The starting design is a 125-residue nanobody that finds no well-defined position on its target, the FAD assembly factor SdhE from Kangiella.

Target sequence: MTDEQLKKLHWASRRGMLELDVVLIPYLEEEACQFDDAKSAEYATFLEQDDPDLYAWIMGYETPKPEFEGFVIAIKEFINKKIK

Starting nanobody: EVQLVESGGGLVQPGGSLRLSCAASGVTSSFYVMGWFRQAPGKGREFVATHLLFGDYTRTNYADSVKGRFTISRDNAGNSVYLQMNSLRAEDTAVYYCLFLEVVVDGGFEMYRYWGQGTQVTVSS

Predicted starting complex, target first:
Amino acid sequence: MTDEQLKKLHWASRRGMLELDVVLIPYLEEEACQFDDAKSAEYATFLEQDDPDLYAWIMGYETPKPEFEGFVIAIKEFINKKIK
Amino acid sequence: EVQLVESGGGLVQPGGSLRLSCAASGVTSSFYVMGWFRQAPGKGREFVATHLLFGDYTRTNYADSVKGRFTISRDNAGNSVYLQMNSLRAEDTAVYYCLFLEVVVDGGFEMYRYWGQGTQVTVSS
Repeated sequence: MTDEQLKKLHWASRRGMLELDVVLIPYLEEEACQFDDAKSAEYATFLEQDDPDLYAWIMGYETPKPEFEGFVIAIKEFINKKIK
Repeated sequence: EVQLVESGGGLVQPGGSLRLSCAASGVTSSFYVMGWFRQAPGKGREFVATHLLFGDYTRTNYADSVKGRFTISRDNAGNSVYLQMNSLRAEDTAVYYCLFLEVVVDGGFEMYRYWGQGTQVTVSS
């Protein structure tokens, strides 16, 4: 992806909600920044979802929309791998 | 459980400096945020600065109103966080609260938020 696309994803990842910021920003900087153009576009759509939905999906309170399940799983696996 | 001890508040003239400290004990996670929020009279708590630790990943963030004037740092042991406040202004007057947000992964995600008791910072001519 281009530097401009990455900058847009950085802005989209900063939610102003501390609980989301501590998950989404490290995930972008260490994993999602490596996505190809197609996956980057899908990830941008994921980041357009509302904070309560993203929070509930990542925390496991609600089942994510099918199109975003892969991202939620990957984010959870990233966190588990990093703190082990 | 996490316990927080804050220090460093006081009265200072505009343009002056203060350094806040927050010591954490009982920390067992390698995934947490330490930082500072502040509350002026009659207002809600406002984000000031955070330091995220996430394994070997670290990141600092600042509110726009304090960028370039405040610096958050952590000691090498990771048990204390500091807020160096330079070029203080009247609008920085507030009670400053140490924040600790712990992320625990044990079969699921749990986030625990702890607050210090607060330390008063007063910027007055």

All structures and effects here come from comparing computed predictions of the interface, not from measurement. Residues are numbered sequentially along each chain rather than by an antibody scheme. Each round mutates the best nanobody so far, the template, and is judged against it.

Round 1 makes F31L in CDR1, and predicted affinity is essentially unchanged. Neither the aromatic ring nor the smaller leucine gives a settled complex, so the starting design stays as the template.

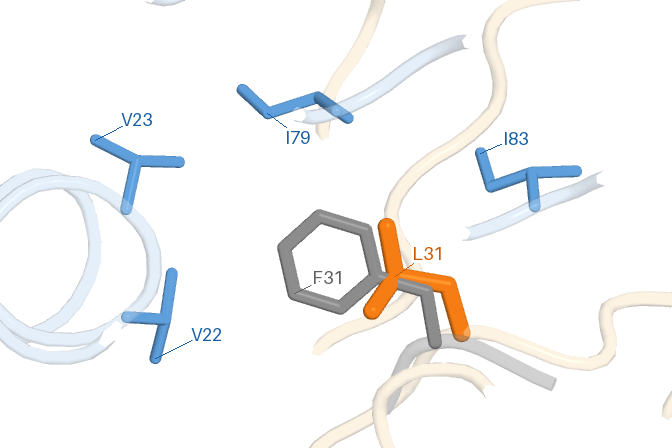
F31L, with the old side chain in gray, the new one in orange, and target V22, V23, I79 and I83 in blue. Throughout, dashed lines are the polar contacts of just the one model drawn; the text follows the consensus of the predictions, so the two can differ.

In round 2, D56G/Y57V in CDR2 gives a poorer predicted binder. The loop gives up a negative charge and a large ring, but with neither version reliably placed, contacts cannot explain the decline.

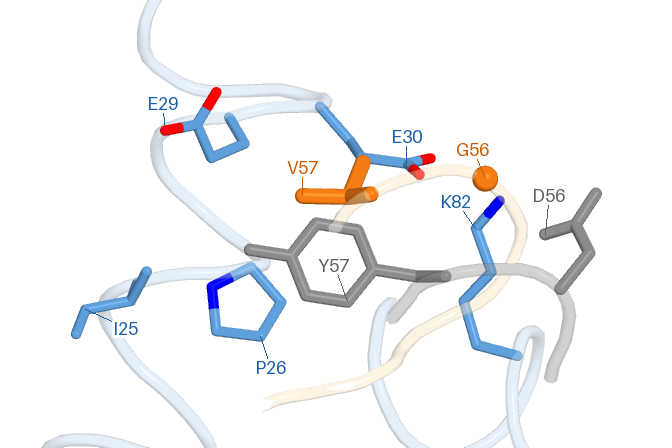
D56G/Y57V, with target I25, P26, E29, E30 and K82.

Round 3 tries F109I in CDR3, and predicted affinity is higher. The nanobody now takes a definite position, with I109 against target M59 and I79. A branched aliphatic chain probably fits these hydrophobic neighbors better than a broad, rigid ring. All three CDRs meet a largely helical surface, and this design becomes the template.

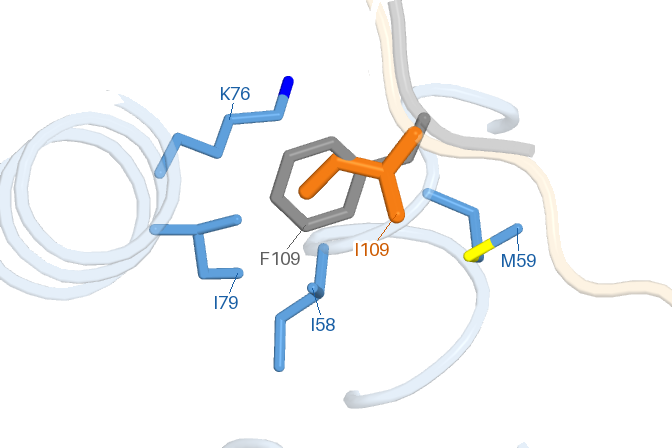
F109I, with target I58, M59, K76 and I79.

Round 4 combines CDR2 and CDR3 mutations in L52S/M111Y, and predicted affinity is much lower. In the template, L52 rests on target V22, while M111 lies against target E19 and M59. The mutant has no reliable placement. Serine may leave the valine uncovered, or tyrosine may crowd a space suited to flexible methionine.

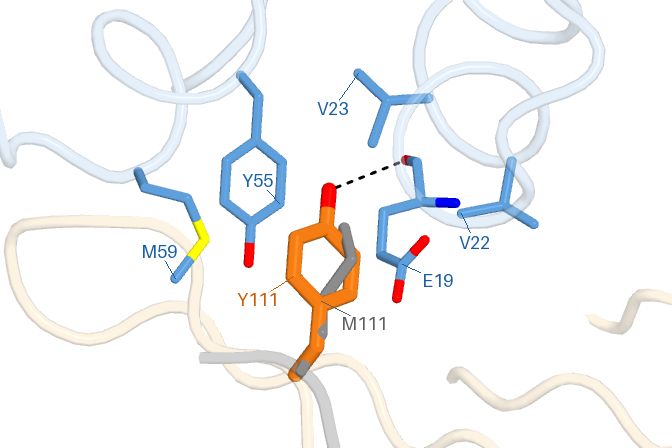
M111Y, with target E19, V22, V23, Y55 and M59.

I109V, in round 5, is a far poorer predicted binder. Valine keeps the branching of isoleucine and is just one carbon smaller, yet the defined complex disappears. That carbon may be what lets the side chain span target M59 and I79.

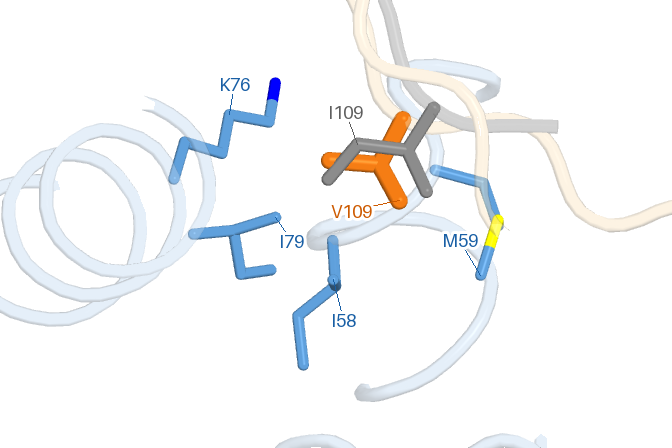
I109V beside target I58, M59, K76 and I79.

With V33T/L52Y in round 6, predicted affinity is far lower. Template V33 in CDR1 touches target L18 and V22, and L52 shares the latter contact. Threonine brings a hydroxyl to this nonpolar patch and tyrosine adds bulk, so either could explain why the nanobody no longer settles.

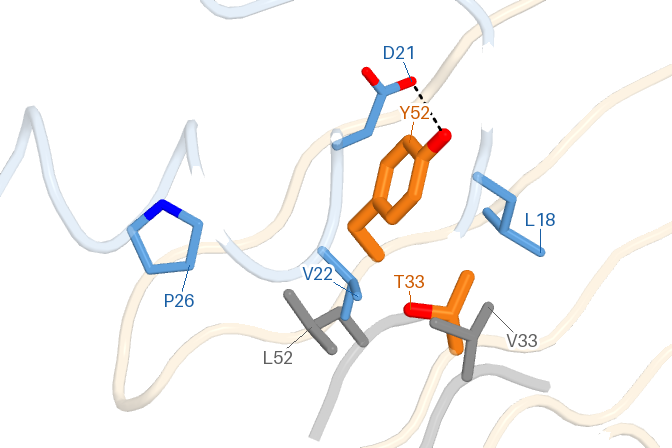
V33T/L52Y, with target L18, D21, V22 and P26.

Round 7 makes M111L alone, and predicted affinity is lower. Methionine lies along target E19 and M59, whereas leucine leaves the placement uncertain. Since both are hydrophobic and similar in size, the reach and flexibility of the unbranched chain seem to matter.

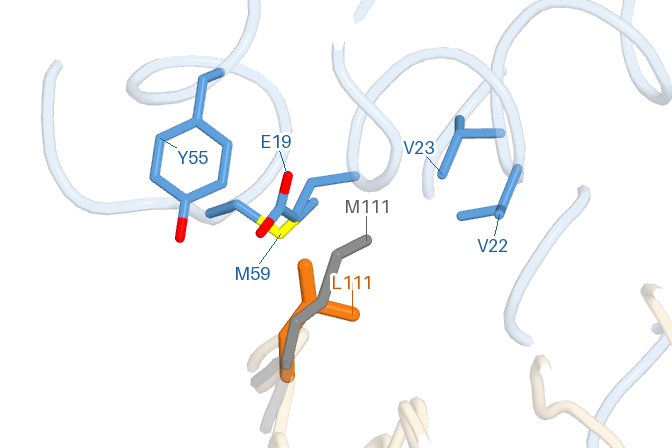
M111L among target E19, V22, V23, Y55 and M59.

In round 8, D56S/Y57H yields a much poorer predicted binder. Template D56 forms a salt bridge with target K82, and Y57 lies over target P26, E29 and E30, hydrogen bonding to E29. Serine lacks the charge and histidine has less reach than tyrosine. Either shortfall could underlie the loss of a clear binding position.

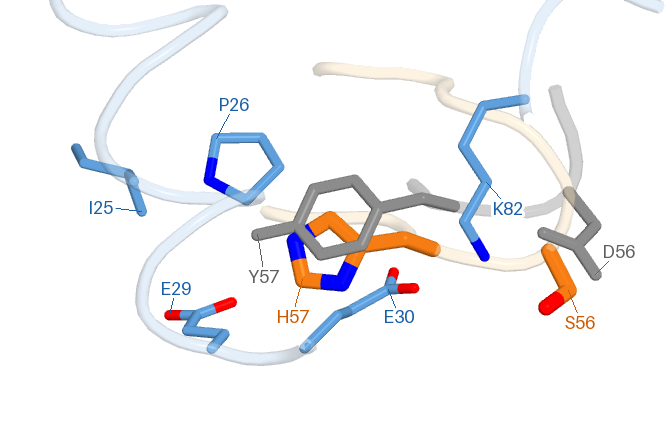
D56S/Y57H, with target I25, P26, E29, E30 and K82.

Round 9 introduces E110G in CDR3, which lowers predicted affinity. Both residues only graze target M59, and binder L99 even gains a contact with target L18, so the contacts do not account for the result. Glycine may make the loop too flexible.

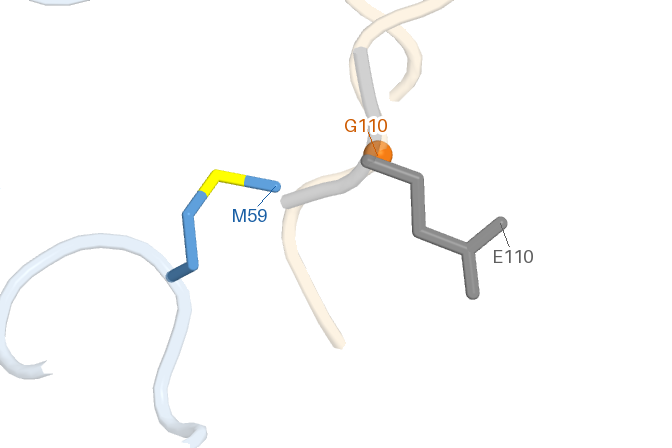
E110G beside target M59.

F54Y/I109E follows in round 10, and predicted affinity is much lower. Template F54 in CDR2 nestles among target P26, F78, I79, K82 and I83, while I109 covers target M59 and I79. The mutations send a hydroxyl and a carboxylate into mostly nonpolar surroundings, and no dependable complex emerges. Stripping water from either group could be costly.

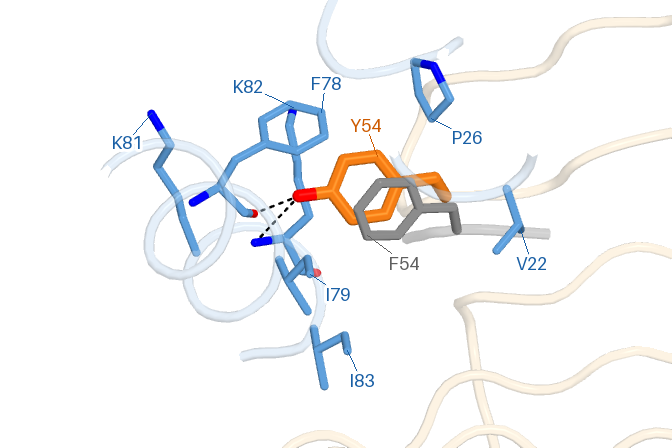
F54Y, with target P26, F78, I79, K82 and I83 among the residues shown.

Round 11 changes two CDR3 residues, L101Y/M111V, and the result is a far poorer predicted binder. L101 had covered target L18, E19 and V22, and M111 had reached target E19 and M59. With one side chain enlarged and the other shortened, the placement becomes uncertain, plausibly because the loop no longer matches the helix surface.

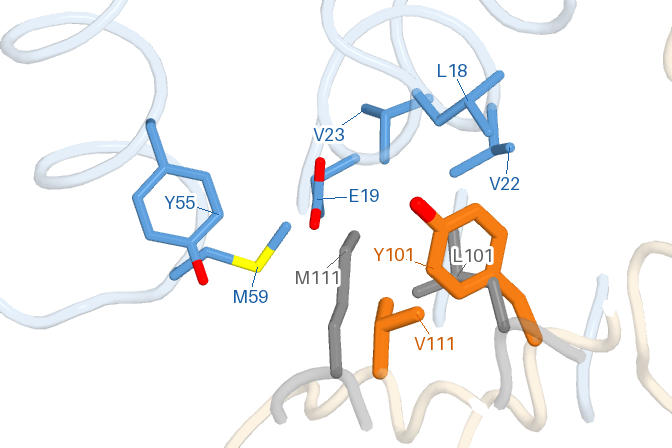
L101Y/M111V, with target L18, E19, V22, V23, Y55 and M59.

For V33T/Y57L in round 12, predicted affinity is much lower. Leucine cannot reproduce the hydrogen bond from Y57 to target E29, and threonine adds polarity beside target L18 and V22. The nanobody loses its defined position, though each mutation's share in this is unknown.

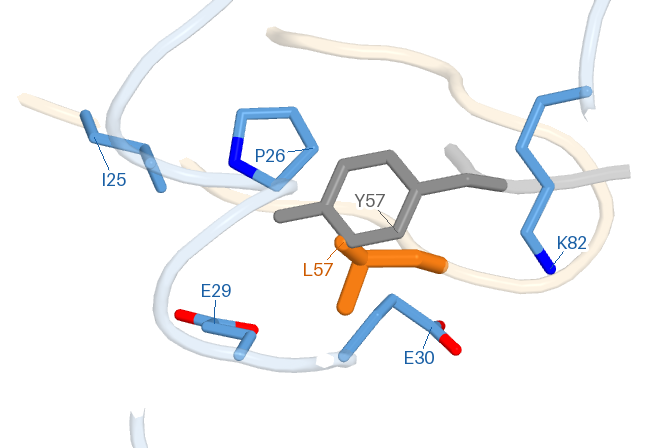
Y57L, with target I25, P26, E29, E30 and K82.

Round 13 tests L101S alone and gives a much poorer predicted binder. A small polar serine replaces the leucine that lay across target L18, E19 and V22, and this is enough to unsettle the complex. Nonpolar coverage here appears central to the interface.

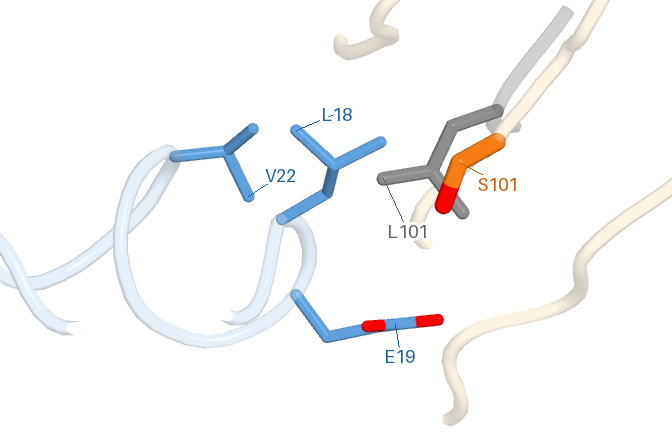
L101S beside target L18, E19 and V22.

Round 14 makes F31A/F54V, and predicted affinity is higher. F31 had touched target V22, I79 and I83, of which A31 keeps only I83. V54 retains target P26 and K82 but releases F78, I79 and I83.

Contacts also shift elsewhere. Binder S30 gains a hydrogen bond to the backbone of target I83, and both framework F37 and CDR3 L99 meet target L18. Meanwhile, binder V33, R59 and L101 lose their packing against target L18, I25 and V22, respectively. Removing two bulky rings may let the whole nanobody seat more comfortably, although neither mutation can be credited alone. Both join F109I in the template.

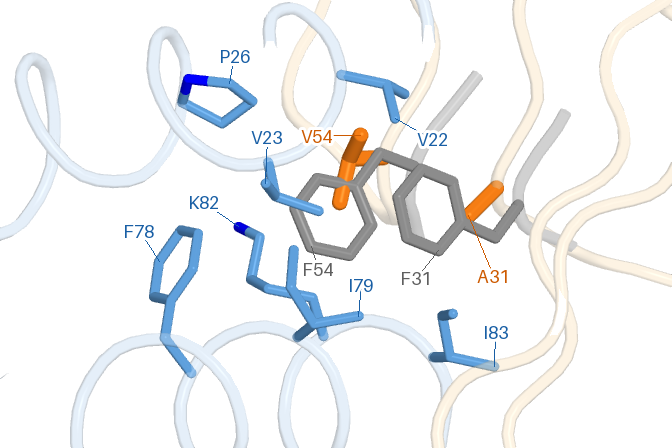
F31A/F54V, with target V22, V23, P26, F78, I79, K82 and I83.

In round 15, Y57N/L99F leaves predicted affinity far lower. Template Y57 rests on target P26 and E29 and hydrogen bonds to the latter, while L99 touches target L18. The mutant cannot be placed with confidence. Asparagine may be too short to stand in for tyrosine, or phenylalanine too large for the leucine's space.

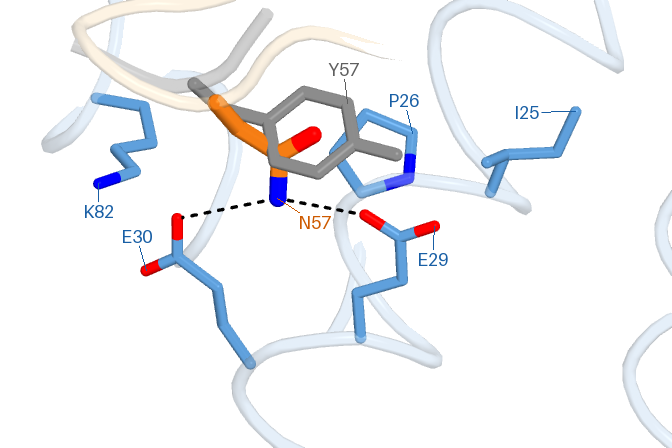
Y57N, with target I25, P26, E29, E30 and K82.

Round 16 brings L52I/R59S to CDR2, producing a better predicted binder. I52 keeps the contact with target V22 and adds target D21, and framework N61 now reaches target R14. Binder R59 had formed a salt bridge with target E29, whereas S59 makes no lasting contact. Exposed salt bridges often contribute little, so the new packing may outweigh the loss, but the two effects are not separated. Both mutations are carried forward.

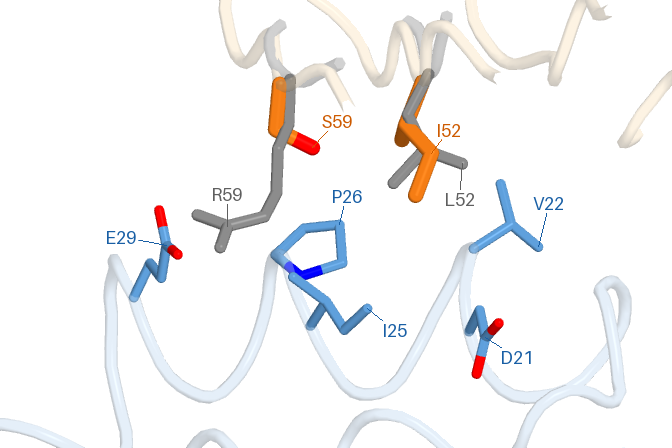
L52I/R59S, with target D21, V22, I25, P26 and E29.

With Y32N in round 17, predicted affinity stays about level. This CDR1 position merely brushes target V22 with either side chain. Binder D56 loses both its salt bridge to target K82 and its unfavorable closeness to target E30, changes that may offset each other. The template keeps Y32.

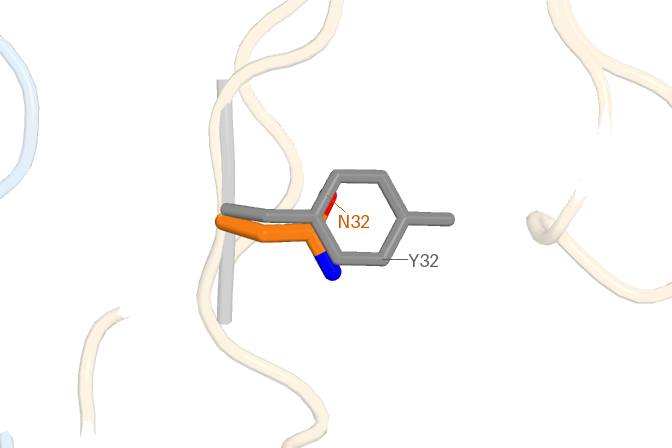
Y32N, with no target residue near enough to be drawn.

Round 18 makes I109R, and predicted affinity is lower. I109 sits against target M59, K76 and I79. Arginine keeps the first two and adds hydrogen bonds to target N80 and the backbone of target I58, but it gives up I79 and brings its positive charge near that of K76. Elsewhere, binder V105 leaves target N80, and binder D56 parts from target K82 and E30. Repulsion and lost packing probably cost more than the hydrogen bonds return.

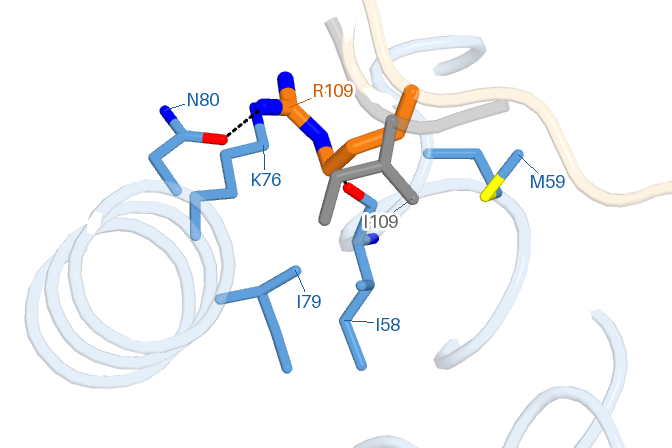
I109R, with target I58, M59, K76, I79 and N80.

The best design is therefore the template from round 16, F31A/L52I/F54V/R59S/F109I. It is a far better predicted binder than the start and has a confidently modelled interface.

Final nanobody: EVQLVESGGGLVQPGGSLRLSCAASGVTSSAYVMGWFRQAPGKGREFVATHILVGDYTSTNYADSVKGRFTISRDNAGNSVYLQMNSLRAEDTAVYYCLFLEVVVDGGIEMYRYWGQGTQVTVSS

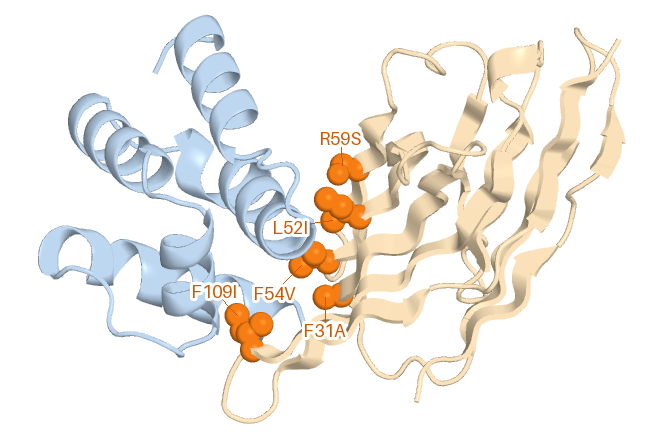
The final complex, with the target in pale blue, the nanobody in pale orange, and side chains that differ from the start as orange spheres.

On this target, the predictions favor closely fitted, mostly aliphatic side chains over two patches. Around target L18, E19 and V22, the binder supplies V33, F37, I52, L99, L101, V103 and M111, with R113 forming a salt bridge to E19. Around target M59, I79 and I83, it supplies I109, helped by A31, V105 and M111. Single mutations give the clearest support to isoleucine at binder position 109, leucine at 101 and methionine at 111.

Paired mutations suggest, less directly, small side chains at binder positions 31 and 54, and isoleucine at 52 together with serine at 59. They also favor keeping Y57 to cover target P26 and hydrogen bond to target E29, since every pair that replaces it fares worse. The predictions argue against a ring, a charge or a shorter chain at binder position 109, serine at 101, glycine at 110, and added bulk or polarity over target L18 and V22. Side chains of the right shape do more for predicted affinity here than larger ones or extra polar bonds.